Q: How does a small helical binder cover a surface where aromatic and aliphatic side chains lie among charged ones? The target is an HTH merR-type domain-containing protein from the Terrabacteria group, and the design is an 80-residue minibinder.

Target: MSDRTGSADAAAKAPHSIVDVARSAGVSSRTLRHYDAIGLLPATALGEGGLRRYDDRALVRLQRILLLRGLGLGLPEVARVLDGEQDDVTALRAHVGWLEQERDRLARQLAAVRTTITRIERGDDMTAHDTFDGFDQTRFKQEVEERWGADAWQRGQEWWSSQDTAAKGAFQAEQRAIAHDAAALAASGDGPTSAAGLALARRQLAWLGQAPGPGVTADRFRTLADMYVHDERFTQAYEWAGVGASAALRDAMHALADAGEV

Starting binder: SRRLRDLIDFKGDMLAEVAGMMELLAILERRLSDSDDDDDEEKREELKEAYDKAEDLYFKLYFIFLFNFFKELDEEDDDD

Backbone model:
Amino acid sequence: MSDRTGSADAAAKAPHSIVDVARSAGVSSRTLRHYDAIGLLPATALGEGGLRRYDDRALVRLQRILLLRGLGLGLPEVARVLDGEQDDVTALRAHVGWLEQERDRLARQLAAVRTTITRIERGDDMTAHDTFDGFDQTRFKQEVEERWGADAWQRGQEWWSSQDTAAKGAFQAEQRAIAHDAAALAASGDGPTSAAGLALARRQLAWLGQAPGPGVTADRFRTLADMYVHDERFTQAYEWAGVGASAALRDAMHALADAGEV
Amino acid sequence: SRRLRDLIDFKGDMLAEVAGMMELLAILERRLSDSDDDDDEEKREELKEAYDKAEDLYFKLYFIFLFNFFKELDEEDDDD
Repeated sequence: MSDRTGSADAAAKAPHSIVDVARSAGVSSRTLRHYDAIGLLPATALGEGGLRRYDDRALVRLQRILLLRGLGLGLPEVARVLDGEQDDVTALRAHVGWLEQERDRLARQLAAVRTTITRIERGDDMTAHDTFDGFDQTRFKQEVEERWGADAWQRGQEWWSSQDTAAKGAFQAEQRAIAHDAAALAASGDGPTSAAGLALARRQLAWLGQAPGPGVTADRFRTLADMYVHDERFTQAYEWAGVGASAALRDAMHALADAGEV
Repeated sequence: SRRLRDLIDFKGDMLAEVAGMMELLAILERRLSDSDDDDDEEKREELKEAYDKAEDLYFKLYFIFLFNFFKELDEEDDDD
């Protein structure tokens, strides 16, 4: 049975392949797959072999995405503008405000780093005040609340604040110990289904399960595990302990979920 | 789906920012660890306190992330 008829129908509805769109727009196919995956730019149709295809409307939307991204808007802000929740001018003005705050934050960080370098080169002493001055916890709270509401911050903050110093220390120490044991697993070559691998994943599950909320399901556990490998910002939570720690932890977490223990 | 991806990007950037400061504070503390100077001992303690405050913030943000991450995954069952 030939798929030529199905391919011709998909091409008639959505004449632009992902490869052609990527080339003409100056982006990677990986970027376009990501935009589809997060719902920002859904593929119009799937052609033969599941190849993503796009119509002219999708190309117009892509051009808007790229314009707003080129002006520095994050993907969530771009999505809000495209969904009609803000007009373009209002979104850009808010983005200017955000950029000014980010510039000020980066300037403080840069000054702290430069001061540190200068003092190391001269042998001068540093104070904790000089080094830590650029952080303002209130900004993080405000930004979380502005984007996701007070509940997004409040329940996690209340839980964390209810923990005494010893309990906080224990949570922090366990995360470090999990990272060290993940690095040891990677170095050992024992594999994710070994006793060591499954024990490591059980510790991670227990550690995550202490967070307030609806609980940890197998799908959530797998999704989070994949982030430890695929997003450098989350990789650093474990990879500092040794090369391959994040991948070993991710694989052990999948093994535990596959074993039905999540 | 858009809310979950926004959460990941925003919280990931915040976590990376605090982790970078923790790393810097640890580097500064280690530089002073070989010193015999009494003034350096006081500065080492100040750096340890700053590190502890940054670590507290890091884990607070991480648990806030986890709560919202697991909540948003529940809500995405209906995105089809």

A: It has to bury nonpolar surface without stranding polar groups away from water or a partner. Every effect discussed here is a prediction, as is every structure, and none rests on binding measurements. Each variant is made from the best design so far, the reference, and compared with it.

Q: Binder F67, in helix 2, lies against target R155, P212 and G213. What does F67->P do?

A: Computed binding hardly moves, so F67 stays. Proline keeps only the contact with target P212. Since it also tends to disrupt helices, this spot appears tolerant.

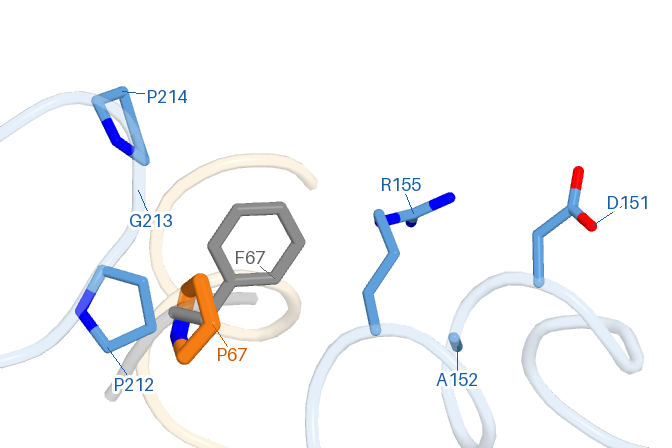
F67->P beside target R155, P212 and G213, with the old side chain gray, the new one orange and target residues blue. Here and below, any dashes link polar atoms that lie close in one sampled model; the discussion ignores those that don't recur across predictions.

Q: Binder F69 rests on target T223, L224 and M227. What about F69->Y?

A: The variant is predicted to bind more weakly and is dropped. No reliable pose emerges, so a cost for burying the added hydroxyl is only a guess.

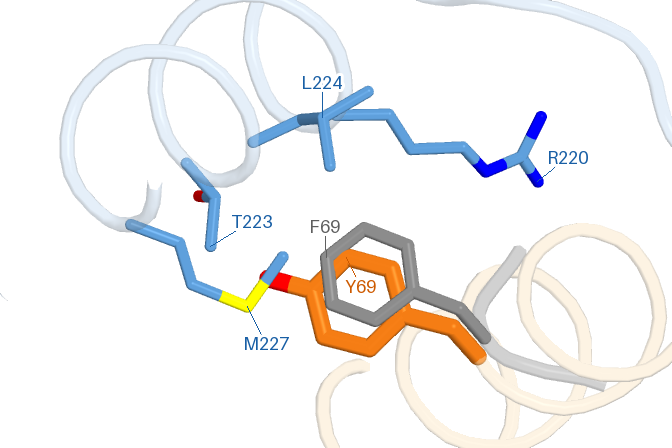
F69->Y among target R220, T223, L224 and M227.

Q: Binder R2, in helix 1, has no lasting contact with the target. Does R2->E matter?

A: Computed binding goes up, and this becomes the reference. E2 finds no steady partner either, though binder M14 now touches target E143. The contacts don't explain the gain; a negative charge may suit the start of the helix.

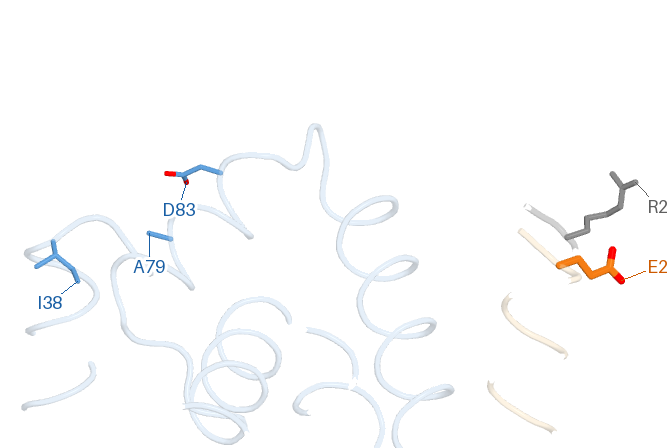
R2->E with target I38, A79 and D83.

Q: Binder K11 touches target V144, while binder N68 touches target A152 and hydrogen-bonds to its backbone. How do K11->F and N68->L fare together?

A: The pair outperforms the reference in silico, and both edits are carried forward. Each new side chain keeps its old neighbor and also reaches target W148. Covering that indole with nonpolar groups plausibly outweighs the lost hydrogen bond, but neither edit can be credited alone.

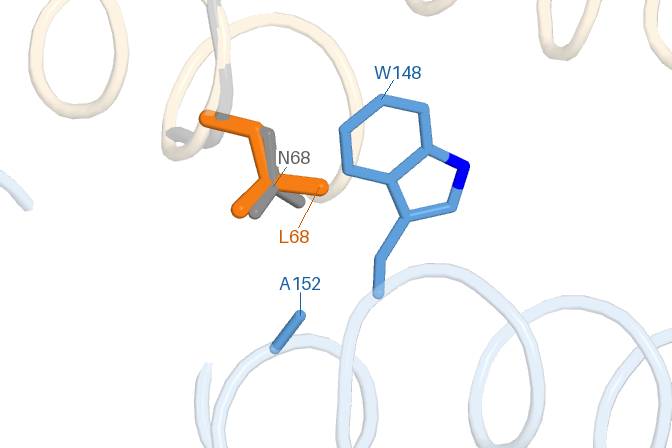
N68->L near target W148 and A152, with the old binder laid onto the new pose.

Q: Binder F69 now also meets target R220, including through a backbone hydrogen bond. What happens with F69->I?

A: Computed binding goes down sharply, so F69 is retained. There is no dependable pose to inspect. Taken with the tyrosine result, this suggests a need for a flat, wholly nonpolar ring.

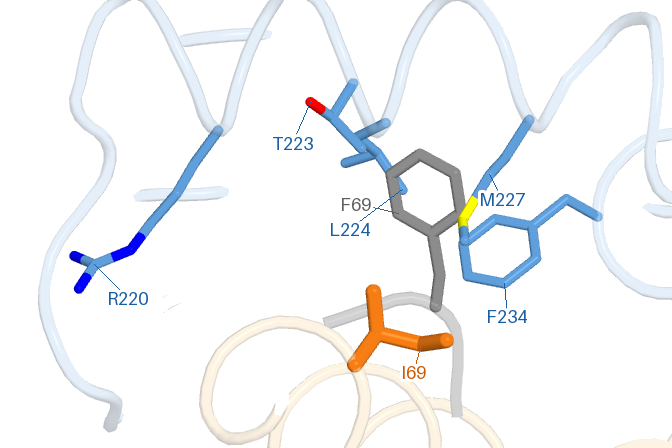
F69->I with target R220, T223, L224, M227 and F234.

Q: Binder D9 forms a salt bridge and a backbone hydrogen bond with target R233, but sits near the like charge of target D231. And D9->N?

A: Predicted binding is about the same, and the reference stands. N9 keeps the backbone bond and replaces the salt bridge with a hydrogen bond. Losing an attraction and a repulsion together may cancel out.

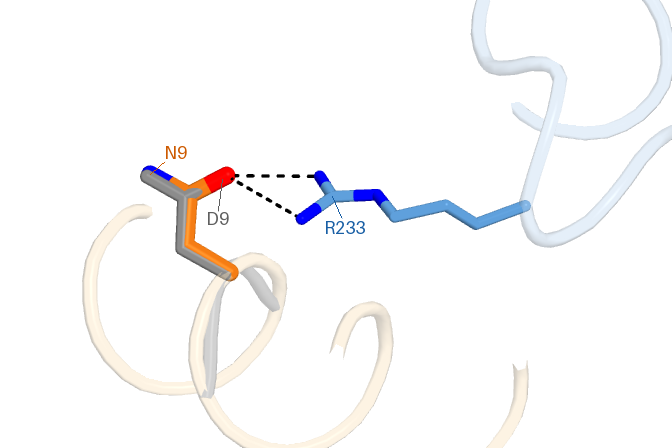
D9->N beside target R233, with the old binder laid onto the new pose.

Q: Binder D6 pairs with target R147, L7 touches target W148, and F59 lies against target W160, F171, Q172 and W207. What comes of D6->N, L7->I and F59->H?

A: This variant is predicted to bind more tightly and becomes the reference. N6 loses the salt bridge and just grazes target W148, which I7 still touches. H59 gives up target W207 but keeps the other neighbors and hydrogen-bonds to target Q172 and Q175. A polar ring may suit that mix of aromatics and amides, although the edits' contributions aren't separated.

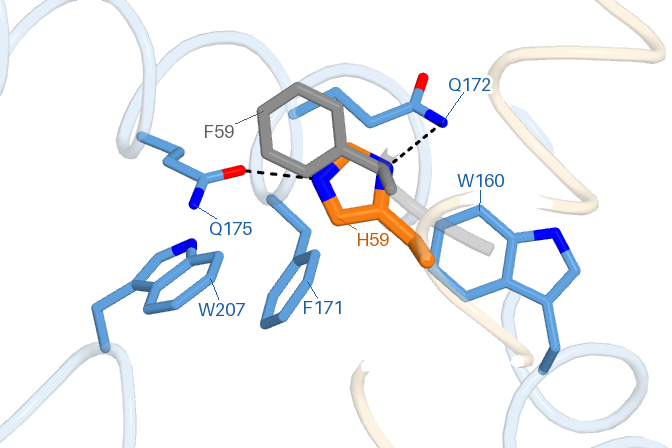
F59->H among target W160, F171, Q172, Q175 and W207.

Q: Binder F10 nestles against target E143, V144, R147 and W148, and binder L57 against target Q137, F140 and W153. What about F10->Y with L57->V?

A: Together they are computed to be strongly unfavorable, and neither is kept. Y10 loses target E143 and V144, as does binder M14, while V57 trades target W153 for F132. Looser packing may be responsible, but this variant alone can't assign the blame.

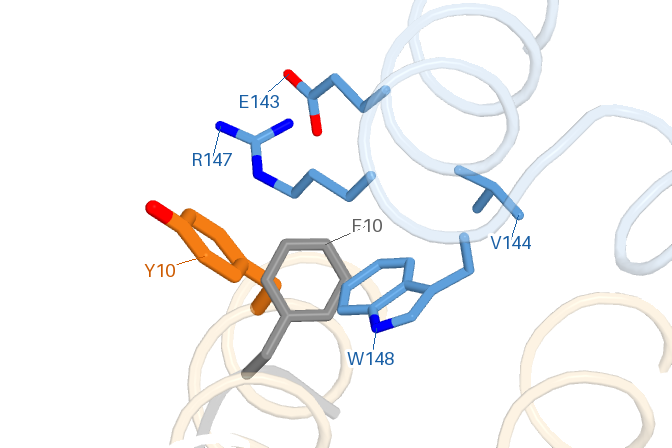
F10->Y beside target E143, V144, R147 and W148.

Q: Binder V18 touches target F140, and binder M21 touches target F135. How do V18->A and M21->Q turn out?

A: They are expected to hurt badly, so the reference is unchanged. Both new residues touch target F135, but A18 no longer reaches target F140. Shrinking one side chain and making the other polar probably leaves these rings poorly covered.

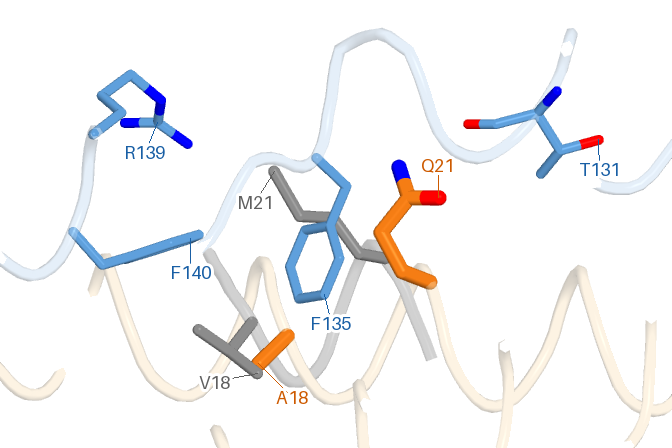
V18->A and M21->Q with target T131, F135, R139 and F140.

Q: Binder D13 forms a salt bridge with target R233, L25 touches target F132, and K60 hydrogen-bonds to target Q157 while lying on target W160. What do D13->N, L25->A and K60->L do?

A: They leave computed binding roughly level and aren't adopted. N13 hydrogen-bonds to target R233, A25 still touches target F132, and L60 meets target W153, G156, Q157 and W160. Added packing may offset weaker polar interactions, or each edit may matter little.

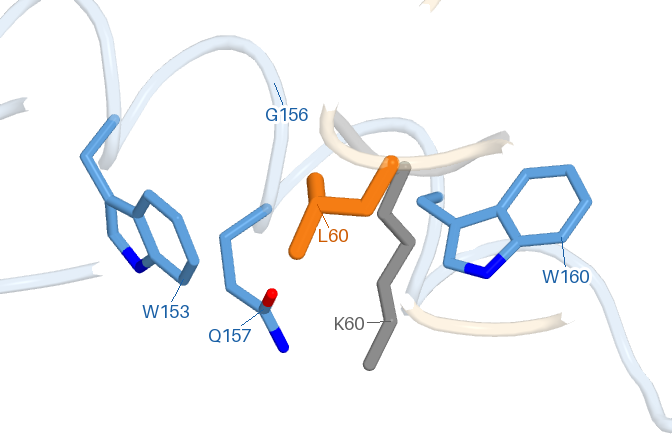
K60->L among target W153, G156, Q157 and W160.

Q: Binder D9 and D13 both pair with target R233. What if D9->N and D13->N come together?

A: No real change is predicted, and the aspartates stay. Both asparagines hydrogen-bond to that arginine, which suggests that neutral polar partners serve about as well as charged ones.

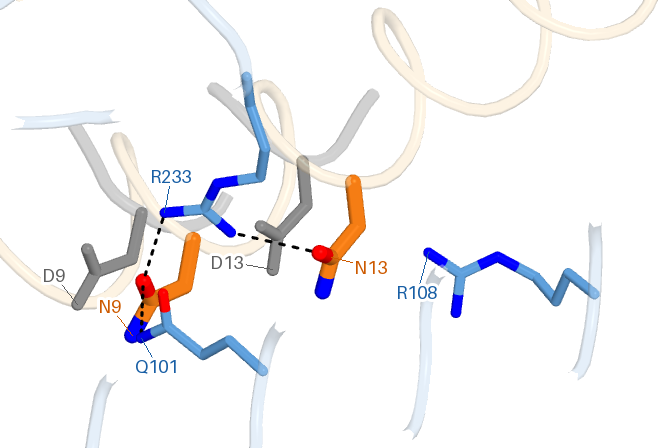
D9->N and D13->N with target Q101, R108 and R233.

Q: Binder F10 sits against target E143, V144, R147 and W148, whereas binder L61 only brushes target F140, V144 and W153. What follows from F10->Q and L61->Q?

A: The variant underperforms in silico by a wide margin and is set aside. Q10 exchanges the ring's packing for a hydrogen bond to target W148, and binder F11 loses that tryptophan. Q61 just grazes target F140. Lost nonpolar burial is a likely cause, at either position or both.

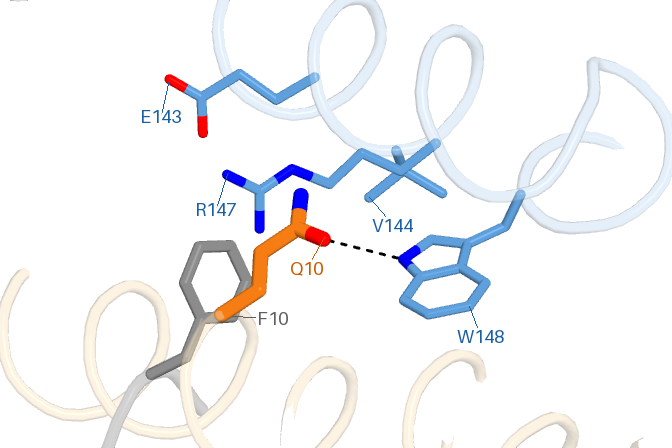
F10->Q near target E143, V144, R147 and W148.

Q: Binder I7 touches target W148, and binder F70 lies on target P214, R220 and L224. And I7->L with F70->Y?

A: It is predicted to bind far more weakly, so neither edit is kept. L7 still touches target W148, but Y70 loses target L224, and binder F67 loses target P214. The hydroxyl may fit poorly there, though the return to leucine could also contribute.

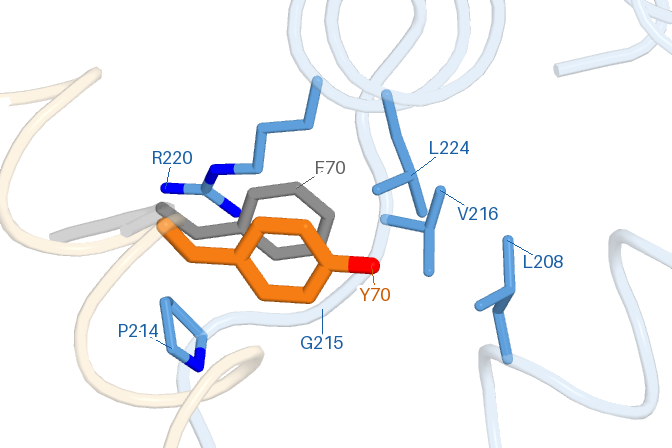
F70->Y with target L208, P214, R220 and L224.

Q: Binder L25 meets target F132, and binder L47 meets target A128. What about L25->A with L47->F?

A: The variant about matches the reference in silico and doesn't replace it. A25 keeps its neighbor, while F47 spreads over target T127, A128 and F132. The larger side chain may compensate for the smaller, or this edge may simply be permissive.

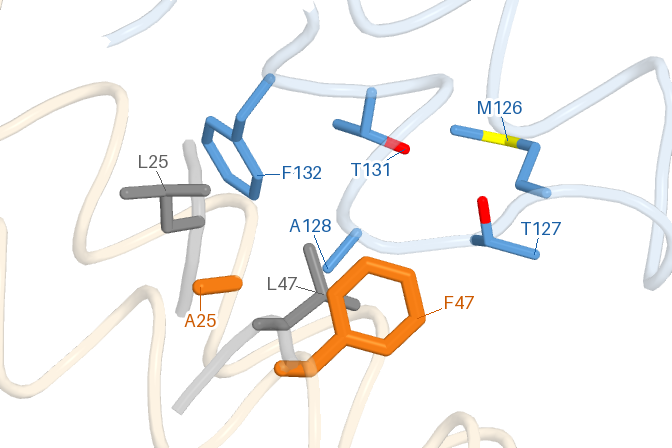
L25->A and L47->F near target T127, A128 and F132.

Q: What does F10->Y do alone, where the binder's ring contacts target E143, V144, R147 and W148?

A: Computed binding goes down steeply, and F10 stays. Y10 retains only target R147, and binder M14 loses target E143. This edit is therefore enough for a large loss without L57->V. The site probably can't accommodate the hydroxyl without displacing the ring.

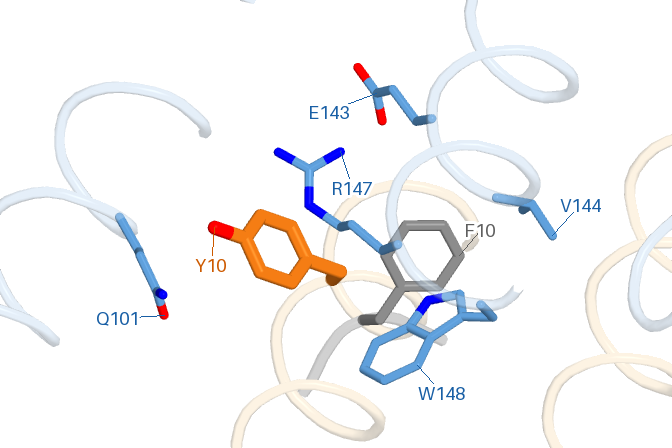
F10->Y with target Q101, E143, V144, R147 and W148.

Q: Which design comes out best overall?

A: The one carrying R2->E, D6->N, L7->I, K11->F, F59->H and N68->L. It is predicted to bind far more tightly than the start, and its interface is modelled with confidence.

Final binder: SERLRNIIDFFGDMLAEVAGMMELLAILERRLSDSDDDDDEEKREELKEAYDKAEDLYHKLYFIFLFLFFKELDEEDDDD

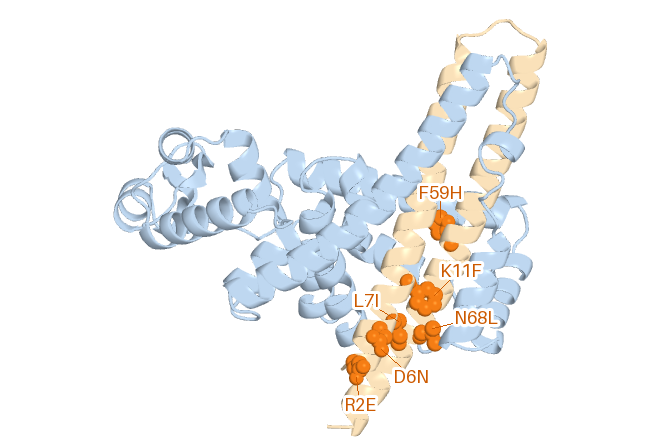
The final complex, with the target pale blue, the binder pale orange and side chains that differ from the start as orange spheres.

Q: So what does this target want from a binder?

A: The predictions most clearly favor phenylalanine at binder position 10, against target V144 and W148, and at binder position 69, against target T223, L224 and M227. Grouped edits, with less certainty for each position, favor nonpolar F11 and L68 around target W148, V18 and M21 over target F140 and F135, F70 by target L224, and a hydrogen-bonding H59 near target Q172 and Q175.

Away from the contacts, glutamate is favored over arginine at binder position 2. Binder positions 9 and 13 can be acidic or neutral and polar, and position 67 needn't be aromatic. The predictions argue against tyrosine at binder positions 10 and 69, and possibly 70, against isoleucine at 69, and against combinations that shrink the central nonpolar side chains or make them polar.